Designing a minibinder against the damage-inducible protein DinB

The binder covers a largely helical surface of DinB, a damage-inducible protein from Gammaproteobacteria. Aromatic and aliphatic side chains make up much of this surface, with charged and polar groups among them. The binder has 80 residues and three helices.

Target sequence, possibly one domain of the protein: MQFAKAFQYKKWANRNLLDYGEQQFSKLPESDGTFFIRILNHTTVVDSLFISRILGEPEKYRGDNTVETPTLSALRDTMNLNDSWLVHYAESAS

Starting binder: MSFKEKFIKNMKKSLKKLQEAKNKDKFDIEDFMEAQEEIIEEIEFLHSELVELMEENGIDNPDLKIATYGEYKKKDKEKK

Co-folded model of the target and the binder:
């Protein structure tokens, strides 16, 4: 796996999935929209745990997801933060 | 396998990888990269399931801007 390219792809793909969700989730059954949000949230929670280990900081989450499902807006903010961090990390390490 | 069952299976795999990494005393770049590979597979899975779900609900959607990692890399090389 190309180190930086993989993270650039992930950031790109996550943004597109979030954009699609904002346009279309109101047209889906609520449980399906919640399911997609929780899968994306799982990925960024895992990212946050690894970022904390790289930085030597306390982990922000007790598990691999959260009890409450975030809004799409909150999820986007968290994912943008973590994805951007990882892209910069990977680009700096190359 | 149902949509929810596929999600639960992927969650169990990701949980195992995370637990193995947390059981070490220090950061391990190989564990991190394995976790990222699993996450990329989850994202590709979401894209495929989202397309199917939209079709099942009769939603005619404009261009979904998503590709597999392989497709993404191919487009990038064509620019060079």
């Amino acid at each position: 796996m190309q180190f930086a390219k993989a993270f650039q792809y992930k950031k790109w793909a996550n943004r597109n999935l979030l954009d699609y969700g904002e346009q279309q989730f109101s047209k889906l059954p609520e449980s399906d929209g919640t399911f997609f949000i929780r899968i994306l949230n799982h990925t960024t929670v895992v990212d946050s745990l690894f970022i904390s280990r790289i930085l030597g900081e306390p982990e922000k989450y007790r598990g691999d997801n959260t009890v409450e499902t975030p809004t799409l807006s909150a999820l986007r903010d968290t994912m943008n933060l973590n994805d951007s961090w990882l892209v910069h990390y990977a680009e700096s390490a190359s | 396998m149902s949509f929810k069952e596929k999600f639960i299976k992927n969650m169990k795999k990701s949980l195992k990888k995370l637990q193995e990494a947390k059981n070490k005393d220090k950061f391990d770049i190989e564990d991190f990269m394995e976790a990222q590979e699993e996450i990329i597979e989850e994202i590709e899975f979401l894209h495929s399931e989202l397309v199917e779900l939209m079709e099942e609900n009769g939603i005619d959607n404009p261009d979904l801007k998503i590709a597999t990692y392989g497709e993404y890399k191919k487009k990038d090389k064509e620019k060079k």

The binder's second helix runs from target Phe50 and Ile54 at one end to Tyr20 and Leu28 at the other. Its first helix lies alongside, while a loop and the third helix cover target Lys5, Tyr9 and Trp12. All structures and outcomes here are predictions from a model, with no experimental test behind them.

Every mutation is in the binder. Each mutant is built on and compared with the parent sequence, meaning the best design so far.

Mutant 1. Q: What does Asn61Asp do to a loop residue resting against target Tyr20 and Gln24?
A: Predicted binding is essentially unchanged, and the parent stays. Asp61 has no lasting contact with the target, which suggests that the asparagine's contacts contribute little.

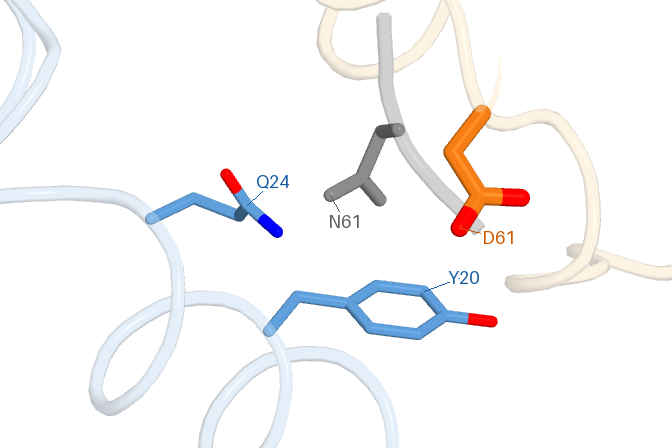
Asn61Asp beside target Tyr20 and Gln24, with the old side chain gray, the new one orange and target residues blue, as in all close-ups. Dashes in these pictures mark polar contacts in a single prediction; a bond that most other predictions lack is treated as absent in the text.

Mutant 2. Q: Ile40 in helix 2 touches target Ala6 and Tyr9, and Lys73 in helix 3 touches target Lys5. How does Ile40Phe with Lys73Leu fare?
A: It ranks level with the parent and is set aside. Phe40 meets target Ala6 and Lys10, while Leu73 stays against Lys5. Position 40 appears to have room for a larger hydrophobic group.

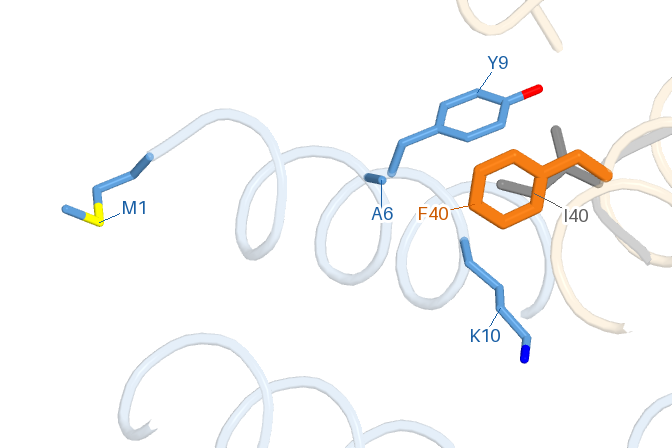
Ile40Phe with target Ala6, Tyr9 and Lys10.

Mutant 3. Q: In helix 1, Phe7 contacts target Phe35 and Ile39, and Lys22 forms a salt bridge with target Glu59. What follows from Phe7Val and Lys22Leu?
A: The ranking hardly moves, so the parent remains. Val7 keeps the same partners. Leu22 gives up the salt bridge, settles against target Leu49 and Phe50, and makes a backbone hydrogen bond to Arg53. These gains may offset the loss.

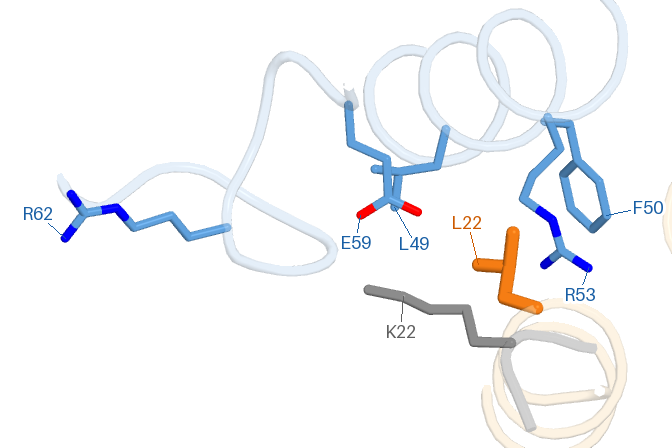
Lys22Leu with target Leu49, Phe50, Arg53 and Glu59.

Mutant 4. Q: Leu53 in helix 2 lies against target Leu28, Asp32 and Phe36. Loop residue Ala67 touches target Trp12 and hydrogen-bonds through its backbone to Tyr9. What about Leu53Phe with Ala67Ile?
A: Predicted binding is reduced, and both are dropped. Ile67 preserves the alanine's contacts, but Phe53 retains only target Asp32. A rigid ring may fit this hydrophobic patch poorly, although neither mutation is tried alone.

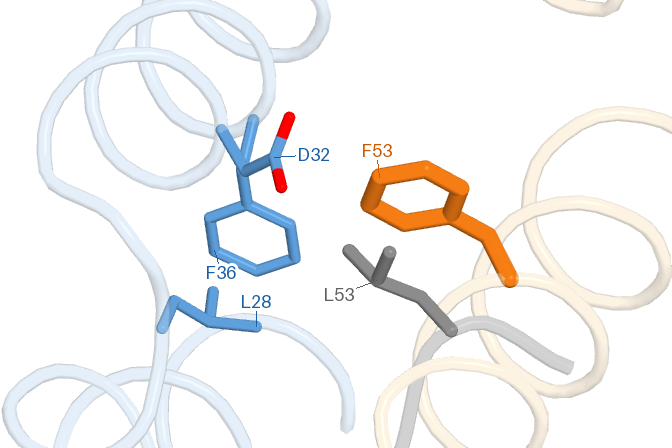
Leu53Phe with target Leu28, Asp32 and Phe36.

Mutant 5. Q: Ala21 in helix 1 touches target Phe50, with a backbone hydrogen bond to Arg53, and Asn61 adjoins target Tyr20 and Gln24. What do Ala21Ile and Asn61Thr do?
A: This mutant ranks worse and is discarded. Ile21 keeps its partners, Thr61 only grazes target Tyr20, and binder Leu46 and Ile59 lose target Leu17 and Leu28, respectively. Since position 61 shed its contacts harmlessly in mutant 1, the new branched side chains may instead be disturbing the binder's fit.

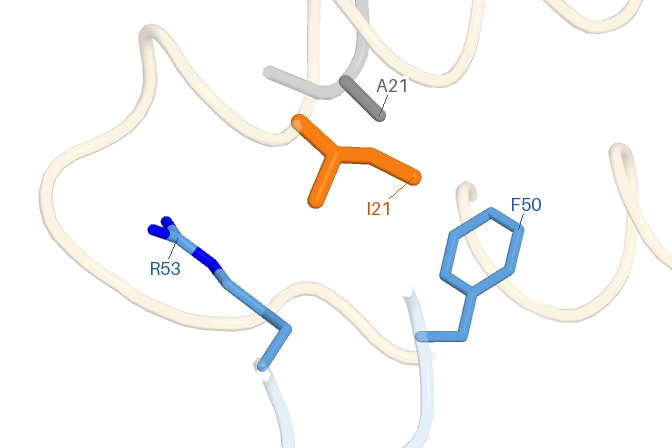
Ala21Ile with target Phe50 and Arg53.

Mutant 6. Q: Leu15 in helix 1 sits against target Asp64. What is the effect of Leu15Glu?
A: There is no clear change in predicted binding, and the parent stands. Glu15 still touches target Asp64, bringing like charges together. Water may screen the repulsion at this target loop.

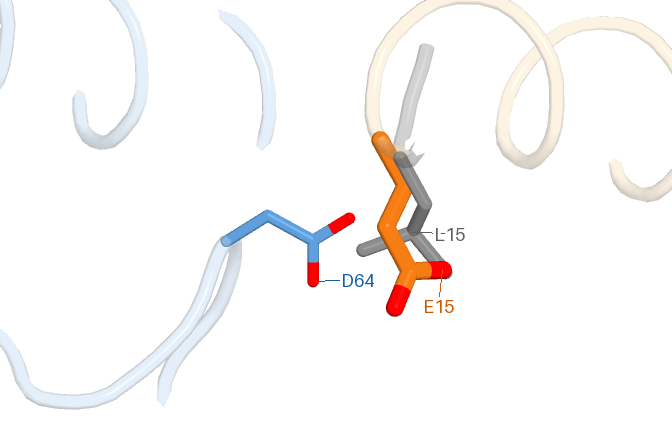
Leu15Glu with target Asp64.

Mutant 7. Q: His47 in helix 2 just brushes target Leu17. How does His47Gln compare?
A: Predicted binding is improved, and this becomes the parent sequence. Gln47 hydrogen-bonds to target Tyr9 and makes fuller contact with Leu17. Binder Tyr69 also gains a hydrogen bond to the backbone of target Gln2. The flexible glutamine probably places its amide where the histidine ring cannot reach.

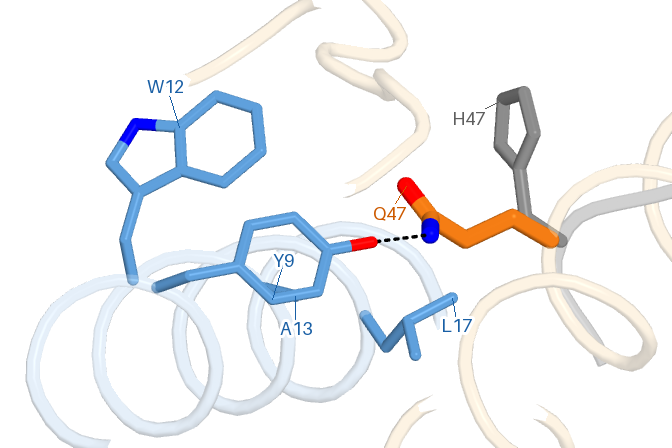
His47Gln with target Tyr9, Trp12, Ala13 and Leu17.

Mutant 8. Q: In the loop after helix 2, Ile59 contacts target Lys27 and Leu28, and Ile66 skims target Trp12. What comes of Ile59Leu with Ile66Ala?
A: The pair ranks far worse and is not kept. Both positions retain their contacts, but binder Lys65 and Tyr69 lose hydrogen bonds to target Asn16 and Gln2, respectively, and binder Lys73 leaves target Lys5. Perhaps one or both isoleucines brace the loop and so position helix 3.

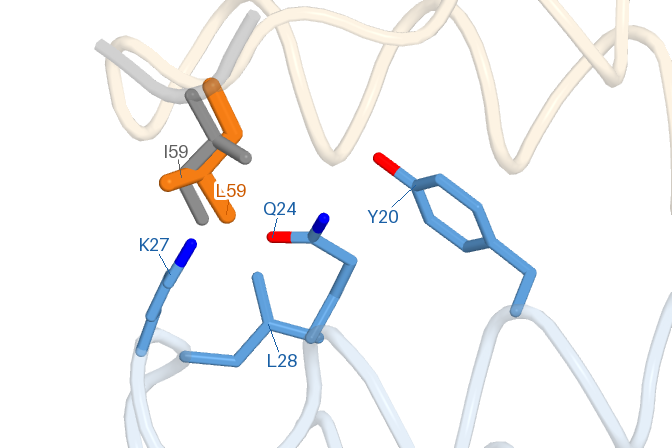
Ile59Leu with target Tyr20, Gln24, Lys27 and Leu28.

Mutant 9. Q: Met54 in helix 2 leans on target Tyr20. What happens with Met54Ala?
A: The mutant ranks about the same, leaving the parent in place. Ala54 scarcely reaches target Tyr20, while binder Ile59 picks up target Gln24. Neighbouring residues may cover the patch well enough without the long methionine.

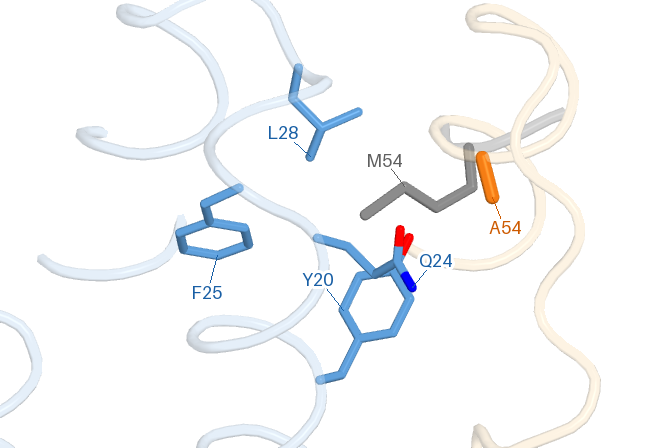
Met54Ala with target Tyr20, Gln24, Phe25 and Leu28.

Mutant 10. Q: In helix 2, Phe32 sits among target Phe7, Phe50, Ile54 and Leu86, and Ile40 touches target Ala6 and Tyr9. How do Phe32Asp and Ile40Asp fare?
A: Predicted binding is greatly reduced, and the pair is dropped. The model cannot place this binder reliably, so its contacts are unknown. Charged carboxylates are costly to strip of water and probably suit these hydrophobic sites badly, though each mutation's share is unclear.

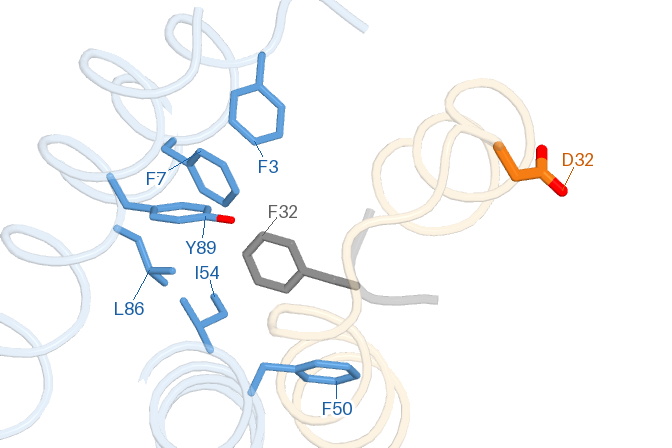
Phe32Asp, laid onto the parent's pose, with target Phe7, Phe50, Ile54 and Leu86.

Mutant 11. Q: Ile39 in helix 2 meets target Thr43 and Val46, and Tyr72 in helix 3 covers target Lys5, Gln8, Tyr9 and Trp12. What do Ile39Leu and Tyr72Thr bring?
A: The result ranks worse, so the parent stays. Leu39 holds the same partners, but Thr72 falls out of regular contact, and binder Tyr69 loses its hydrogen bond to the backbone of target Ala6. Removing the broad ring at 72 is the likelier cause.

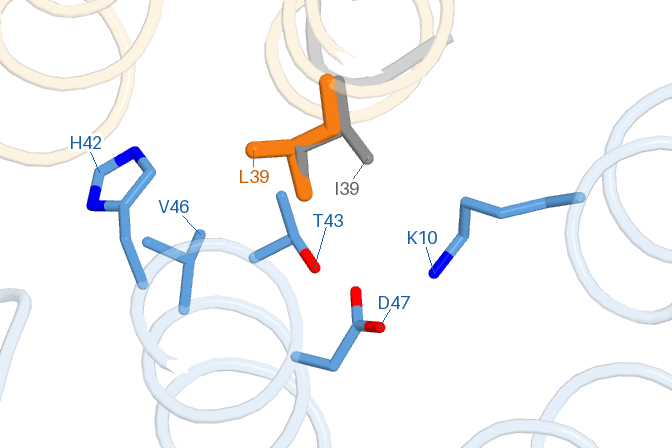
Ile39Leu with target Lys10, Thr43, Val46 and Asp47.

Mutant 12. Q: Glu37 in helix 2 has no consistent partner on the target. What does Glu37Val do?
A: Predicted binding stays about where it was, and the mutation is not adopted. Val37 finds no partner either, so the side chain here probably matters little in this parent.

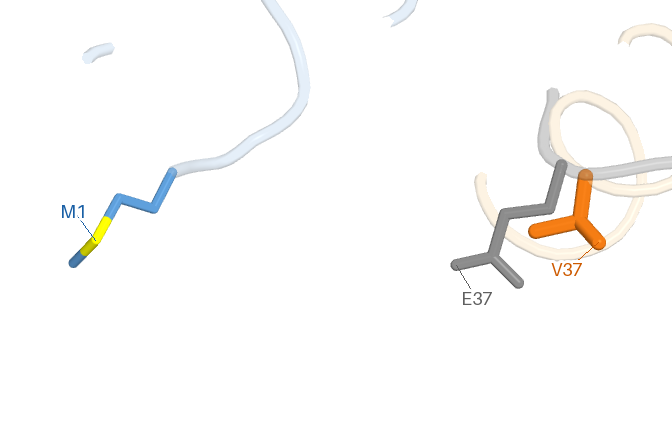
Glu37Val with target Met1.

Mutant 13. Q: Thr68, just before helix 3, lightly touches target Tyr9. What follows from Thr68Val?
A: It ranks far worse and is discarded, with no dependable pose for the complex. So faint a contact does not explain the drop. Valine resembles threonine but lacks the hydroxyl, which may cap the start of helix 3 by hydrogen-bonding to its backbone.

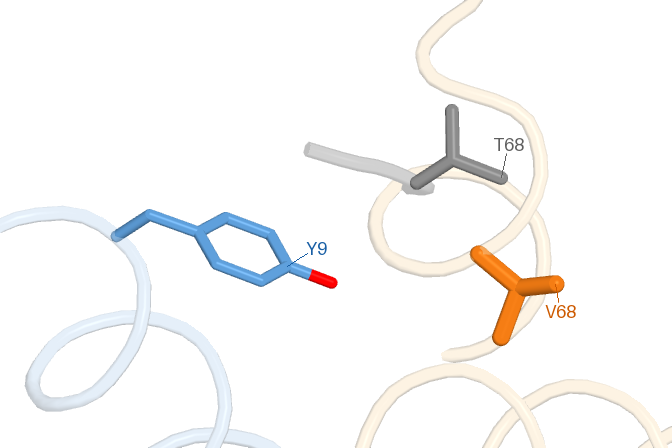
Thr68Val, laid onto the parent's pose, with target Tyr9.

Mutant 14. Q: In helix 2, Asp31 grazes target Phe50, while Gln36 touches target Phe7 and hydrogen-bonds to Lys10 and Asp47. What about Asp31Gly with Gln36Asn?
A: Predicted binding is reduced, and neither is kept. Gly31 has no regular contact, and Asn36 stays beside target Phe7 but loses the hydrogen bonds. Asparagine, a carbon shorter, probably cannot reach the charged pair. Glycine may also loosen the helix.

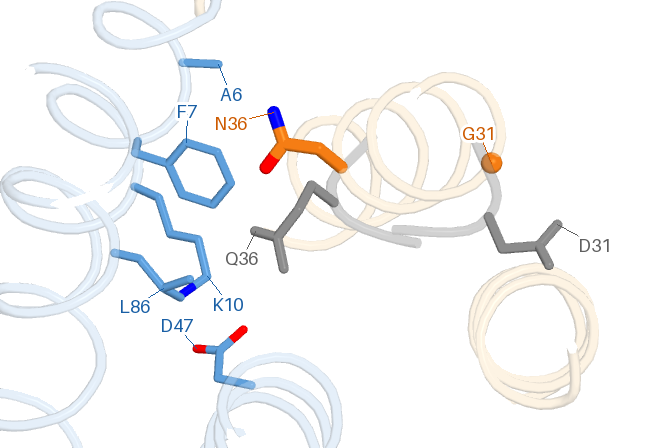
Gln36Asn and Asp31Gly with target Phe7, Lys10 and Asp47.

Mutant 15. Q: Leu50 in helix 2 contacts target Tyr20 and Phe36, and Tyr72 spans target Lys5, Gln8, Tyr9 and Trp12. How does Leu50Tyr with Tyr72Ile compare?
A: It ranks worse than the parent, which remains. Tyr50 keeps the leucine's partners, whereas Ile72 loses its hold. Together with mutant 11, this suggests that position 72 needs a ring's reach, though both mutants carry a second change.

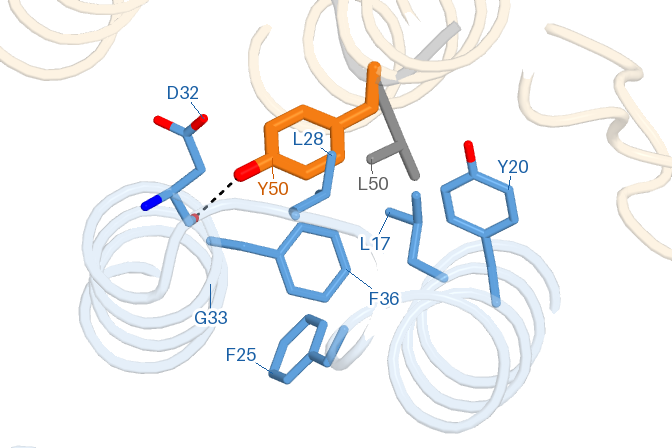
Leu50Tyr with target Leu17, Tyr20, Leu28 and Phe36.

Mutant 16. Q: Leu15 adjoins target Asp64, and Asp76 in helix 3 forms a salt bridge with target Lys5. What do Leu15Phe and Asp76Tyr do?
A: Predicted binding is practically unchanged, and the parent carries on. Phe15 touches target Gly63 and Asp64, while Tyr76 exchanges the salt bridge for contact with target Trp12. Both positions seem tolerant, fitting the earlier result with Glu15.

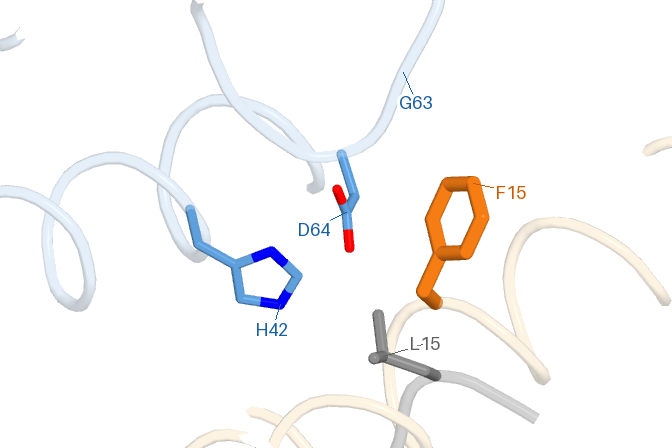
Leu15Phe with target His42, Gly63 and Asp64.

Mutant 17. Q: Phe7 lies against target Phe35 and Ile39, and Ala35 in helix 2 touches target Phe50. What comes of Phe7Val with Ala35Tyr?
A: This mutant ranks better and takes over as the parent sequence. Val7 keeps its partners, and binder Ile8 joins it at target Phe35. Tyr35 reaches target Val46 as well as Phe50, while binder Ile39 leaves target Thr43 and Val46. Phe7Val brought no gain in mutant 3, which points to the tyrosine filling spare space, without isolating it.

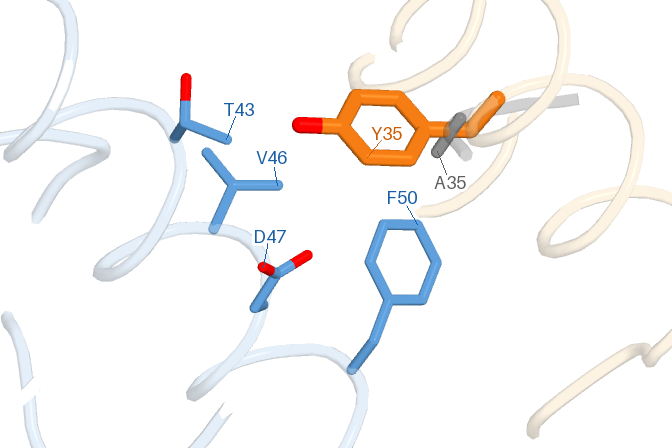
Ala35Tyr with target Thr43, Val46, Asp47 and Phe50.

Mutant 18. Q: In helix 2, Ile29 brushes target Tyr89, and Tyr35 rests on target Val46 and Phe50. How do Ile29Thr and Tyr35Trp fare?
A: Predicted binding is reduced, and the parent stands. Thr29 has no lasting contact. Trp35 touches target Phe7, Asp47, Phe50 and Leu86, but binder Phe32 loses target Phe50 and binder Leu46 loses target Phe36. The larger ring may crowd its neighbours, and the polar Thr29 could also contribute.

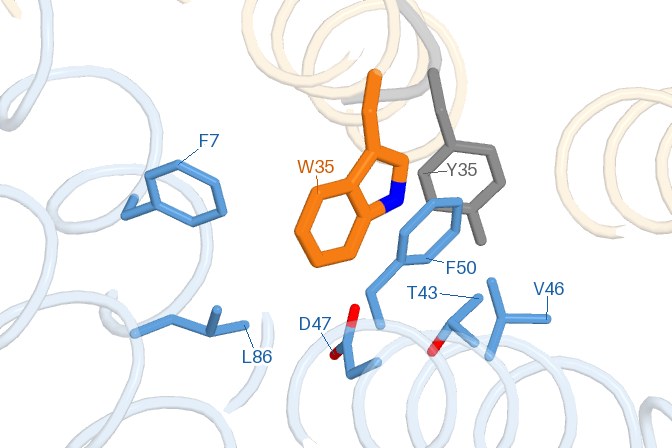
Tyr35Trp with target Phe7, Val46, Asp47, Phe50 and Leu86.

Mutant 19. Q: Phe32 contacts target Phe7, Phe50, Ile54 and Leu86, and loop residue Asp63 has no regular partner. What is the effect of Phe32Trp with Asp63Ser?
A: Predicted binding is improved, and both enter the parent sequence. Trp32 lies against target Phe50 and Arg53, and Ser63 hydrogen-bonds to target Gln23. The indole may suit a site where aromatic and arginine side chains meet, and the hydroxyl may steady the loop. Either or both could account for the gain.

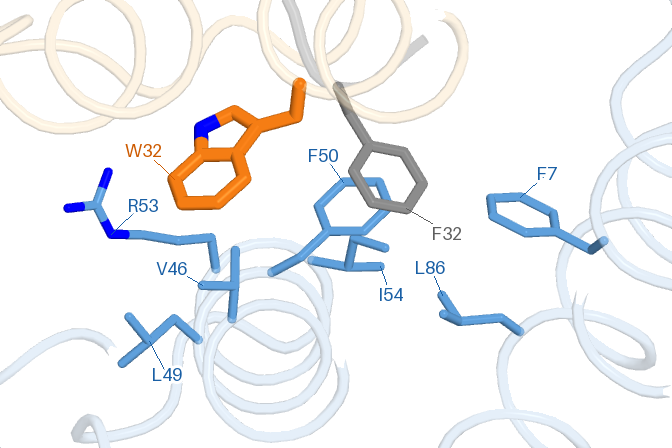
Phe32Trp with target Phe7, Phe50, Arg53, Ile54 and Leu86.

Mutant 19 is the best design overall. It carries Phe7Val, Phe32Trp, Ala35Tyr, His47Gln and Asp63Ser, ranks far better than the start, and has a confidently predicted interface.

Final binder: MSFKEKVIKNMKKSLKKLQEAKNKDKFDIEDWMEYQEEIIEEIEFLQSELVELMEENGIDNPSLKIATYGEYKKKDKEKK

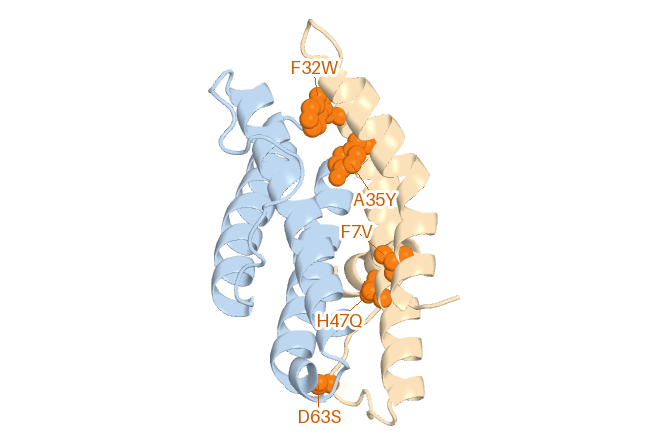
The whole final complex, with the target pale blue, the binder pale orange and the side chains that differ from the start as orange spheres.

What does this target want from a binder? The predictions favor hydrophobic cover over target Val46 and Phe50, supplied by binder Trp32 and Tyr35 with help from Phe27, Ile29 and Met33. They favor polar groups long enough to reach their partners: Gln36 for target Lys10 and Asp47, and Gln47 for target Tyr9, the only gain traced to a single mutation. Ser63 may add to this at target Gln23.

Elsewhere, the favored designs keep a hydrophobic residue at 40, leucine at 53 against target Leu28, and tyrosines at 69 and 72 around target Tyr9. Thr68, and Ile59 or Ile66, appear to matter for holding the binder in shape. Positions 15, 37, 54 and 76 tolerate the replacements tried.

The predictions disfavor aspartates at 32 and 40 together, valine at 68, and combinations that shorten Gln36, remove the ring at 72, or put phenylalanine at 53 or tryptophan at 35. Most of this evidence comes from paired mutations, so the role of any single position is an inference.